# Substitutions in a minibinder against an RNA polymerase alpha C-terminal domain protein

A methionine sits on a helix of the target, among nonpolar neighbours ringed by charged side chains. The target is a Bacteroidales protein containing a DNA-directed RNA polymerase subunit alpha C-terminal domain, and the binder is an 88-residue minibinder. All structures and binding effects here are computed, not measured.

Target sequence: MAKLFSASIVDFDVPMRIAIPLDNAGIRRIGDLVSLTRKELLQVQRLGEKSVDEIERILDRFGLSLGMSMQ

Starting binder: NNVPDEELTPEERQERAFNDAVKESMRVARDRYRMVRGSGVRRAVMRELVRKHKRLAKQYFREVSEEAADELYEGFAKELDKRVAAIM

Predicted complex (target, then binder):
């Protein structure tokens, strides 16, 4: 669990088209990403509905989602 | 930086893609270089990182322009090799 959340977004096979805007916003680890809601993620520049849909699909492959509670 | 792709010419989109890929790859490379100790282990880690980022960049360039992707990739691979060698 904790090891998964510390993984870099690039290590999660996120396409560069998505990884670059996330890095510009300071979102670099999976834990950073899953702590954001969909609504918050849509505020990131150069990310739109289709990119966020793809992020959700990528996370779903690993049993993760946006807006996860970090305990 | 925030200019939408539809406002760019095809050549400008290709140039942005190349520069973005180099910047992102080098950000990761510099971070990884600082975190890993031992010259043998560091060399192996950086080699794997370079290989992975070449693969990711090839996918990205194909998304940007199927026709230009091979040329963009060849330039990227040379540039990444050069820049990673410079920090090693």
């Amino acid at each position: 669990m904790a090891k998964l959340f510390s993984a870099s977004i690039v290590d999660f096979d996120v396409p560069m088209r998505i990884a670059i805007p996330l890095d510009n916003a300071g979102i670099r680890r999976i834990g950073d990403l899953v702590s954001l809601t969909r609504k918050e993620l849509l505020q990131v520049q150069r990310l739109g509905e289709k990119s966020v849909d793809e992020i959700e699909r990528i996370l779903d492959r690993f049993g993760l989602s946006l807006g996860m509670s970090m305990q | 930086n925030n200019v939408p792709d539809e406002e760019l010419t095809p050549e400008e989109r290709q140039e942005r893609a190349f520069n973005d890929a180099v910047k992102e790859s080098m950000r990761v490379a510099r971070d990884r270089y600082r975190m890993v100790r031992g010259s043998g282990v560091r060399r192996a880690v950086m080699r794997e990182l370079v290989r992975k980022h070449k693969r990711l960049a090839k996918q990205y360039f194909r998304e940007v322009s199927e026709e230009a992707a091979d040329e963009l990739y060849e330039g990227f691979a040379k540039e990444l090799d050069k820049r990673v060698a410079a920090i090693m």

The binder approaches the target's M16 and its surroundings mainly with helices 1 and 2. Every substitution is in the binder, and each candidate is built on and compared with the current lead, initially the starting design.

## Y60I

Q: Y60, in helix 2, rests against the target's M16, R17 and I20. Is Y60I predicted to at least match the current lead?

A: No, it falls short and is dropped. It cannot be placed reliably on the target, so its contacts are unknown. The smaller, branched isoleucine probably cannot cover the surface that the ring spans.

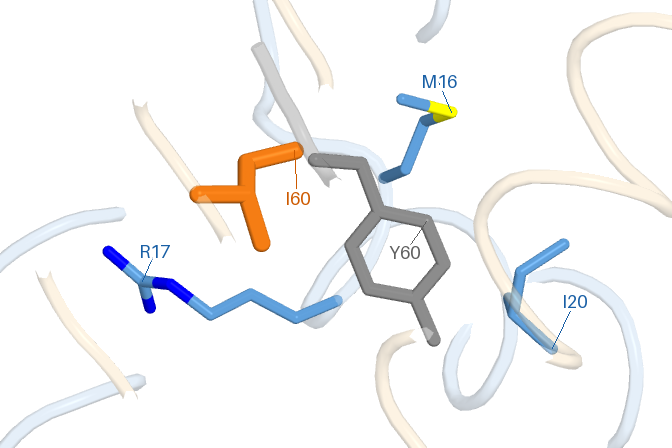
Y60I beside the target's M16, R17 and I20, with the old side chain gray, the new one orange and target residues blue. Throughout, dashed lines are the polar contacts of just the one model drawn; some don't hold up in repeat predictions, and the text doesn't count them.

## S25Y

Q: S25, in helix 1, only grazes the target's M16. What is the verdict on S25Y?

A: Unfavourable, with weaker predicted binding, so serine stays. No dependable binding position emerges. A large ring may simply lack room here.

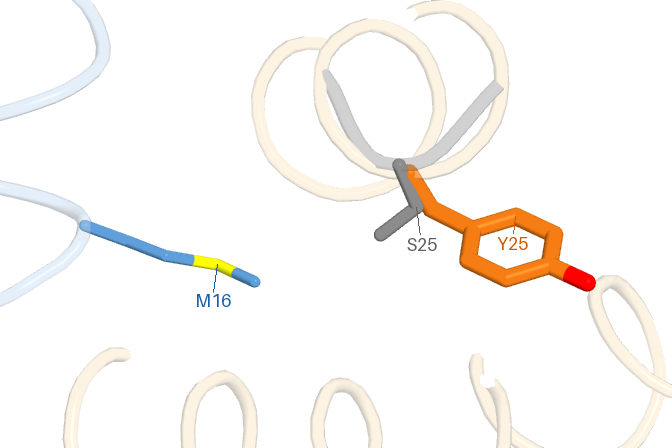
S25Y with the target's M16.

## R27N/Y60I

Q: R27, in helix 1, forms a salt bridge with the target's D23, near the like-charged R28. The binder's Y60 covers the target's M16, R17 and I20. Does R27N/Y60I reduce the predicted hold?

A: Yes, and the pair is discarded. Its placement is uncertain. Y60I is unfavourable by itself, so this says little about asparagine at 27.

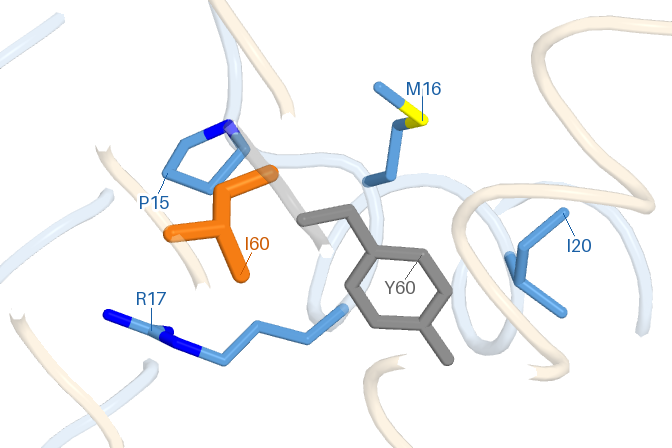
Y60I in the paired candidate, with the target's P15, M16, R17 and I20.

## N2L/D20Y

Q: The binder's N2, in a loop, hydrogen-bonds to the target's Q45. D20, in helix 1, touches the target's I20 and pairs with its R46. Would N2L/D20Y make a poorer binder?

A: Yes, a poorer one by prediction, and it is set aside. The model gives no trustworthy arrangement. Leucine's side chain cannot hydrogen-bond and tyrosine trades charge for bulk, but their effects cannot be separated.

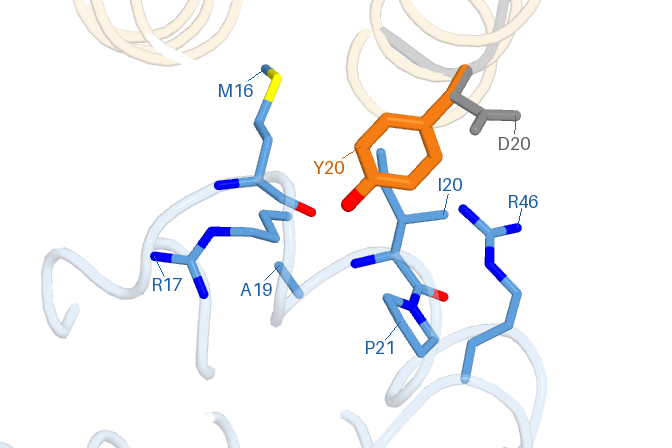
D20Y, overlaid on the earlier design's pose, with the target's M16, R17, A19, I20, P21 and R46.

## E63D

Q: E63, in helix 2, forms a salt bridge with the target's R17. Can E63D equal the current lead?

A: No, its predicted binding is weaker, and glutamate stays. The candidate has no reliable placement. Aspartate keeps the charge but is one carbon shorter, so reach may matter.

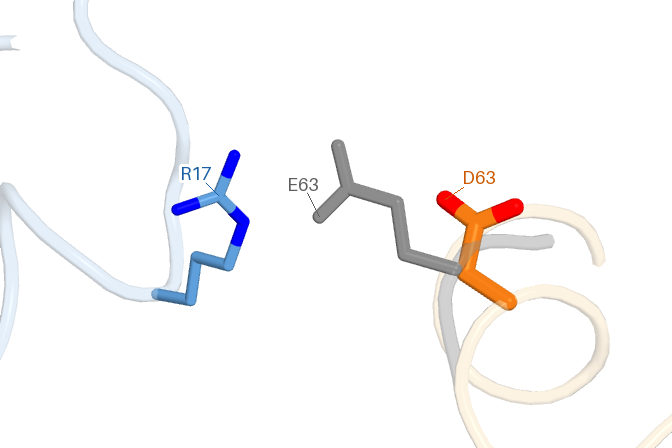
E63D with the target's R17.

## Q14A/M35E

Q: Neither Q14 nor M35, both in helix 1, makes lasting contact with the target. How does Q14A/M35E fare?

A: Very favourably: predicted binding improves greatly, and this becomes the current lead. A14 stays out of contact, while E35 forms a salt bridge with the target's R29. In helix 2, K52 and H53 now touch the target's V10, and R55 pairs with its D13.

The new charge pair plausibly anchors the edge of the interface, and alanine may steady the helix. Neither substitution is tested alone, so the credit cannot be divided.

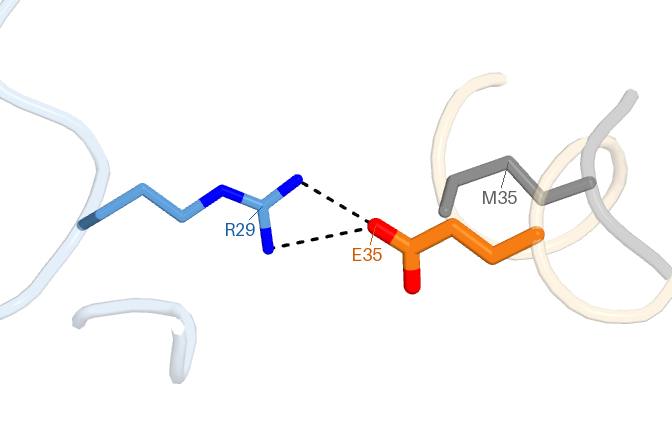
M35E with the target's R29.

## E24Y

Q: E24, in helix 1, lies against the target's I20 and D23, close to the latter's negative charge. Does E24Y loosen the modelled hold?

A: No, the hold becomes firmer, and E24Y joins the current lead. The ring spreads over the target's M16, A19, I20 and D23. The gain probably comes from covering nonpolar surface while removing a repulsion.

Nearby, the binder's V28 meets the target's V10, and K52 hydrogen-bonds to the backbone of V10. The binder's H53 and L56 lose contact with the target's V10 and D13, respectively.

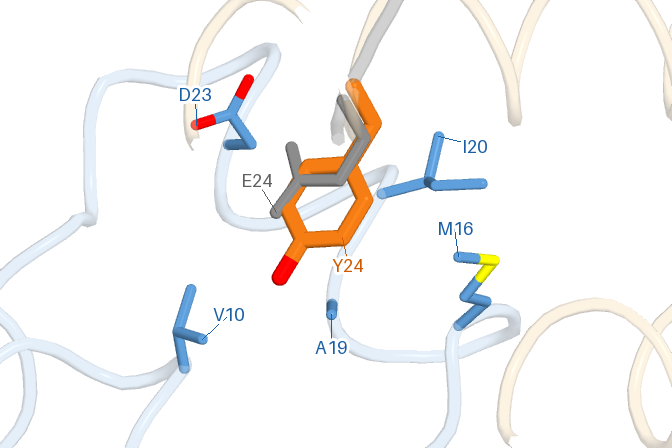
E24Y with the target's V10, M16, A19, I20 and D23.

## K52R

Q: K52, in helix 2, hydrogen-bonds to the backbone of the target's V10 and pairs with its D13. Suppose K52R were present: would predicted binding suffer?

A: No, it is about as good as before, and lysine stays. Arginine keeps both interactions and adds a salt bridge to the target's D11. Either basic side chain seems to serve, and the extra bridge brings no clear gain.

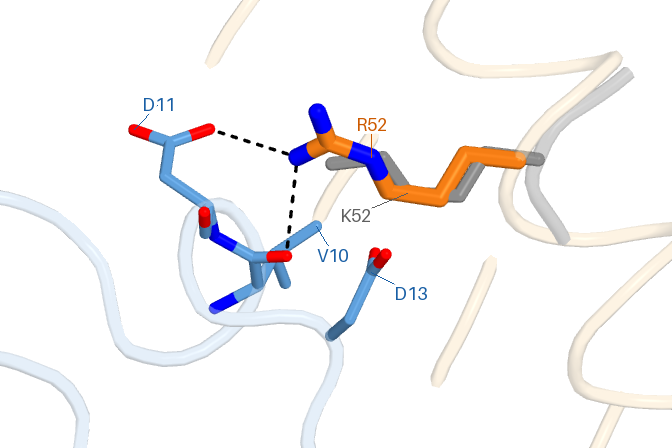
K52R with the target's V10, D11 and D13.

## R55Y

Q: R55, in helix 2, forms a salt bridge with the target's D13. Is R55Y expected to bind at least as well as the current lead?

A: Yes, it roughly matches it, without replacing it. Tyrosine makes no lasting target contact, while the binder's D5 picks up the target's R46. The lost bridge may matter little because the binder's K52 also pairs with D13.

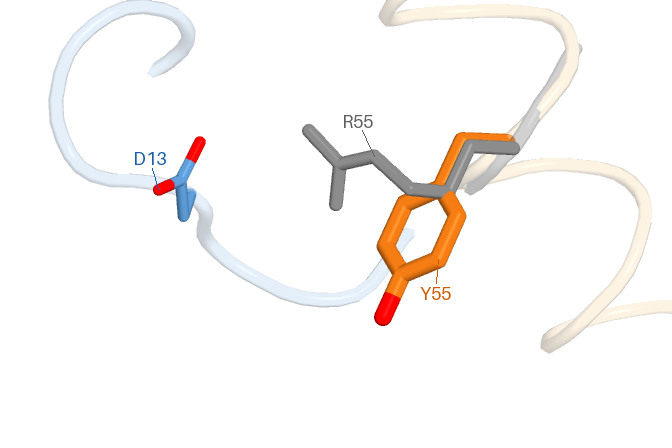
R55Y with the target's D13.

## N2D

Q: In the current lead, the loop residue N2 leans on the target's Q45. What is the verdict on N2D?

A: Neutral: predicted binding is essentially unchanged, and asparagine stays. Aspartate instead forms a salt bridge with the target's R46. A pairing so near the chain's end may be too mobile to add much.

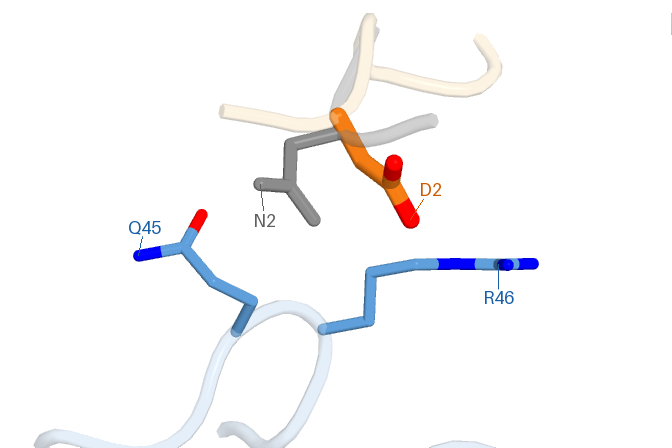
N2D with the target's Q45 and R46.

## A57E

Q: A57, in helix 2, sits against the target's M16. Does A57E weaken the predicted grip?

A: Yes, severely, and it is rejected. Glutamate still touches M16 but finds no charged partner on the target. It probably crowds a tight nonpolar spot and pays a price for shedding water from its charge.

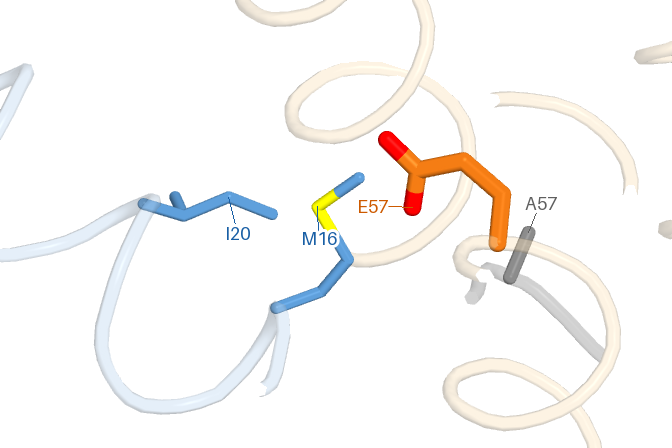
A57E with the target's M16 and I20.

## R27Y

Q: R27, in helix 1, touches the target's D23 and R28, attracted by the first and repelled by the second. Would R27Y make a poorer binder?

A: Yes, it is predicted to be poorer, so arginine stays. Tyrosine lies against R28 and loses D23. The ring may suit this charged edge badly, though these contacts alone do not establish why.

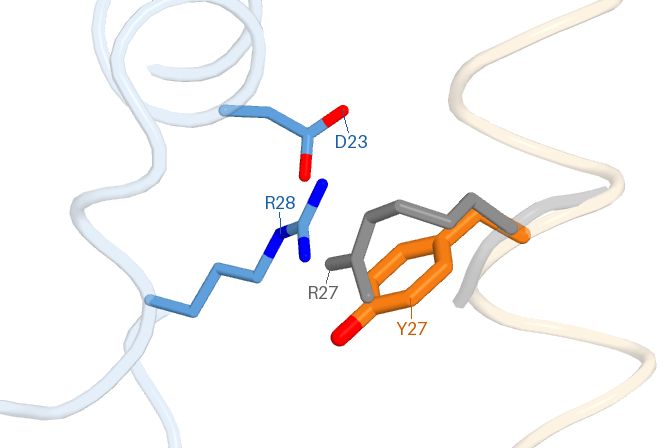
R27Y with the target's D23 and R28.

## H53L

Q: H53, in helix 2, rests on the target's M16. Does H53L meet the standard of the current lead?

A: Yes, it surpasses it in predicted binding and is carried forward. Leucine only brushes the target's V10 and M16, while the binder's L49 now settles against V10. Direct contact hardly explains the gain. Replacing a polar ring with an aliphatic side chain may help its neighbours fit this nonpolar patch.

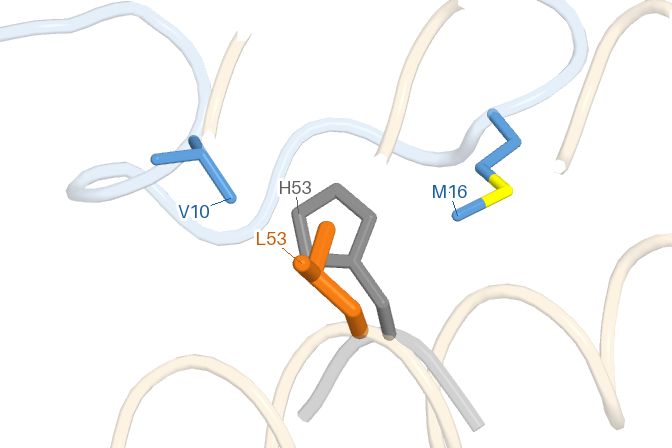
H53L with the target's V10 and M16.

## R27E

Q: The binder's R27 still pairs with the target's D23 and lies beside its R28. How does the charge reversal R27E fare?

A: Predicted binding is about the same, and the current lead stands. Glutamate makes only glancing contact with D23. The salt bridge therefore looks dispensable, and its loss alone is unlikely to explain R27Y. The contacts leave that difference unresolved.

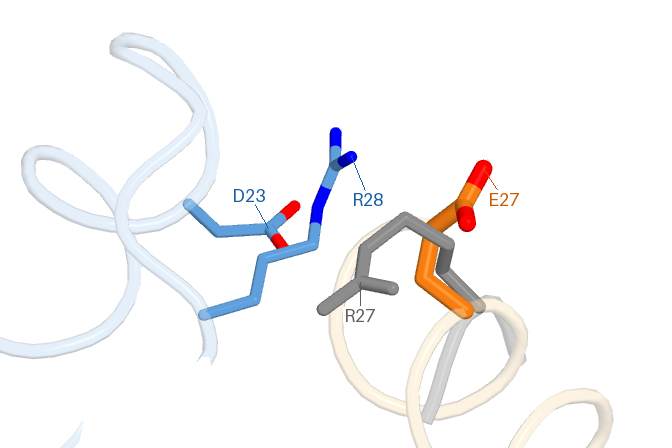
R27E with the target's D23 and R28.

## R55D

Q: The binder's R55 pairs with the target's D13. Does R55D reduce the computed hold?

A: No, the hold is largely unaffected, and arginine stays. Aspartate has no persistent target contact. It is probably too short to bring its negative charge close to D13.

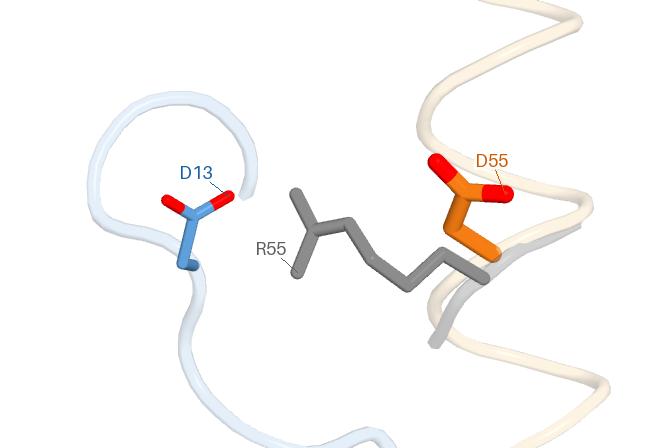
R55D with the target's D13.

## R55N

Q: Suppose R55N replaced that same partner of the target's D13 with a neutral amide. Would predicted binding be poorer?

A: No, about as good as before, so the current lead is kept. Asparagine also stays clear of the target. With aromatic, acidic and amide side chains all tolerated, position 55 appears to contribute little.

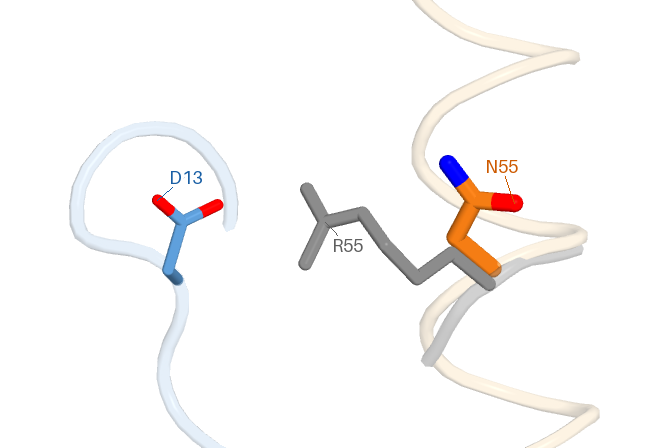
R55N with the target's D13.

## D20M

Q: D20, in helix 1, touches the target's I20 and forms a salt bridge with its R46. Can D20M keep up with the current lead?

A: Yes, it is predicted to match it, and is not adopted. Methionine keeps the I20 contact and gives up the bridge. Either nonpolar contact offsets the loss or the bridge is worth little.

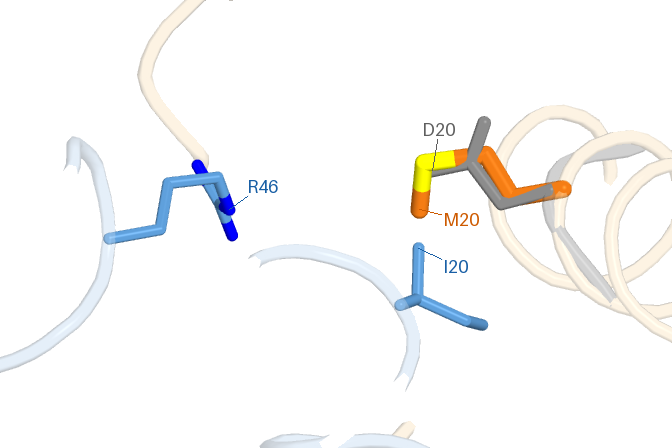
D20M with the target's I20 and R46.

## A57W

Q: The binder's A57 presents just a methyl group to the target's M16. What is the verdict on A57W?

A: Unfavourable, with weaker predicted binding, so alanine stays. Tryptophan reaches the target's M16 and I20, but the binder's D20 and Y24 lose I20, and its L49 loses the target's V10. The bulky ring seems to wedge the surfaces apart. Together with A57E, this suggests that space is tight.

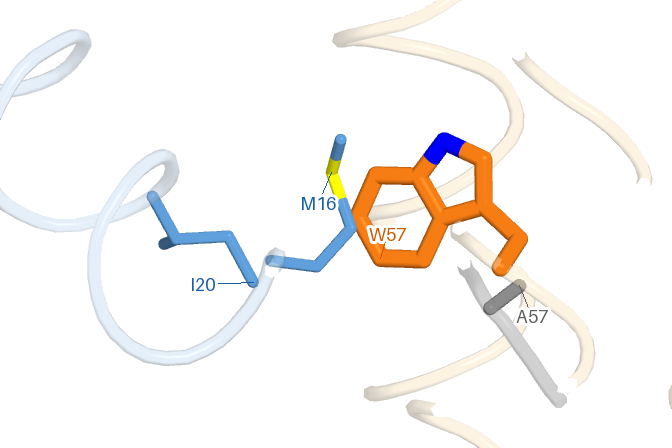
A57W with the target's M16 and I20.

## E35D/L53Y

Q: E35, in helix 1, pairs with the target's R29, and L53, in helix 2, lightly touches its V10 and M16. Does E35D/L53Y lessen the predicted hold?

A: Yes, and neither substitution is kept. D35 loses the salt bridge, probably through shorter reach. Y53 presses on M16, while the binder's L49 and K52 no longer nestle against V10. The binder's R16 gains contact with the target's R46. Either substitution, or both, could account for the decline.

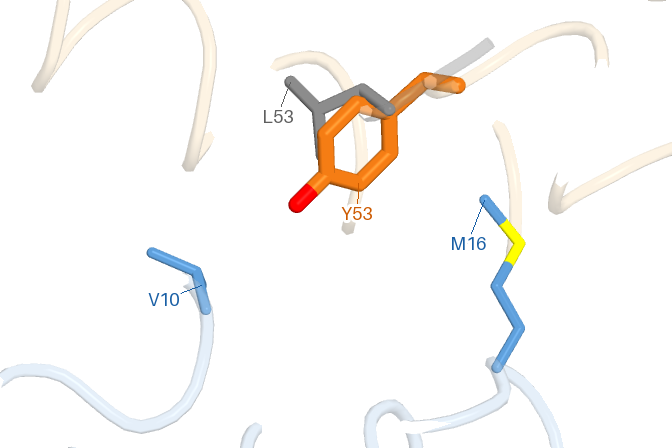
L53Y with the target's V10 and M16.

## The resulting design

The best design is Q14A/E24Y/M35E/H53L. Its predicted binding is far better than that of the starting design, and its interface is modelled with confidence.

Final binder: NNVPDEELTPEERAERAFNDAVKYSMRVARDRYREVRGSGVRRAVMRELVRKLKRLAKQYFREVSEEAADELYEGFAKELDKRVAAIM

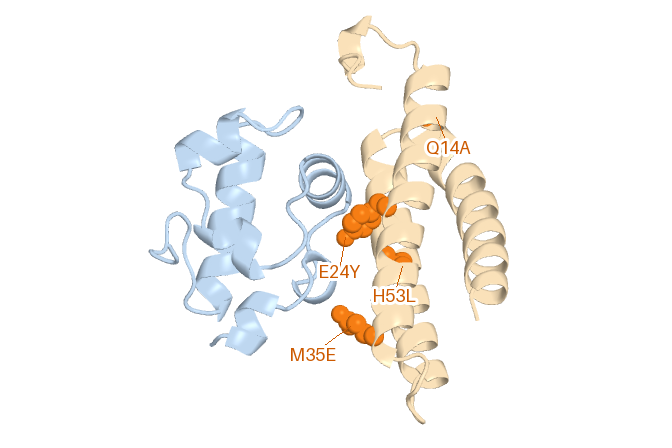
The whole final complex, with the target pale blue, the binder pale orange and side chains that differ from the start as orange spheres.

## What this target wants from a binder

The predictions favour a close nonpolar fit around the target's M16, I20 and V10. On the binder, that means tyrosines at 24 and 60 to cover M16 and I20, a small alanine at 57, and leucine rather than histidine at 53. The binder's L56 adds contact with M16, and its V28 and L49 meet V10, although these positions are not varied.

Around that core, the predictions favour charged side chains with enough reach. Glutamate at binder position 63 pairs with the target's R17, and lysine or arginine at 52 engages the target's D13 and V10 backbone. Glutamate at 35 pairs with the target's R29, though its benefit is never isolated. Other salt bridges seem optional: binder positions 20, 27 and 55 can each give theirs up, and adding one at 2 changes little.

The substitutions predicted to hurt are bulk or acidic charge at 57, tyrosine at 25 or 27, isoleucine at 60 and the shorter aspartate at 63. The pairs N2L/D20Y and E35D/L53Y are also best avoided.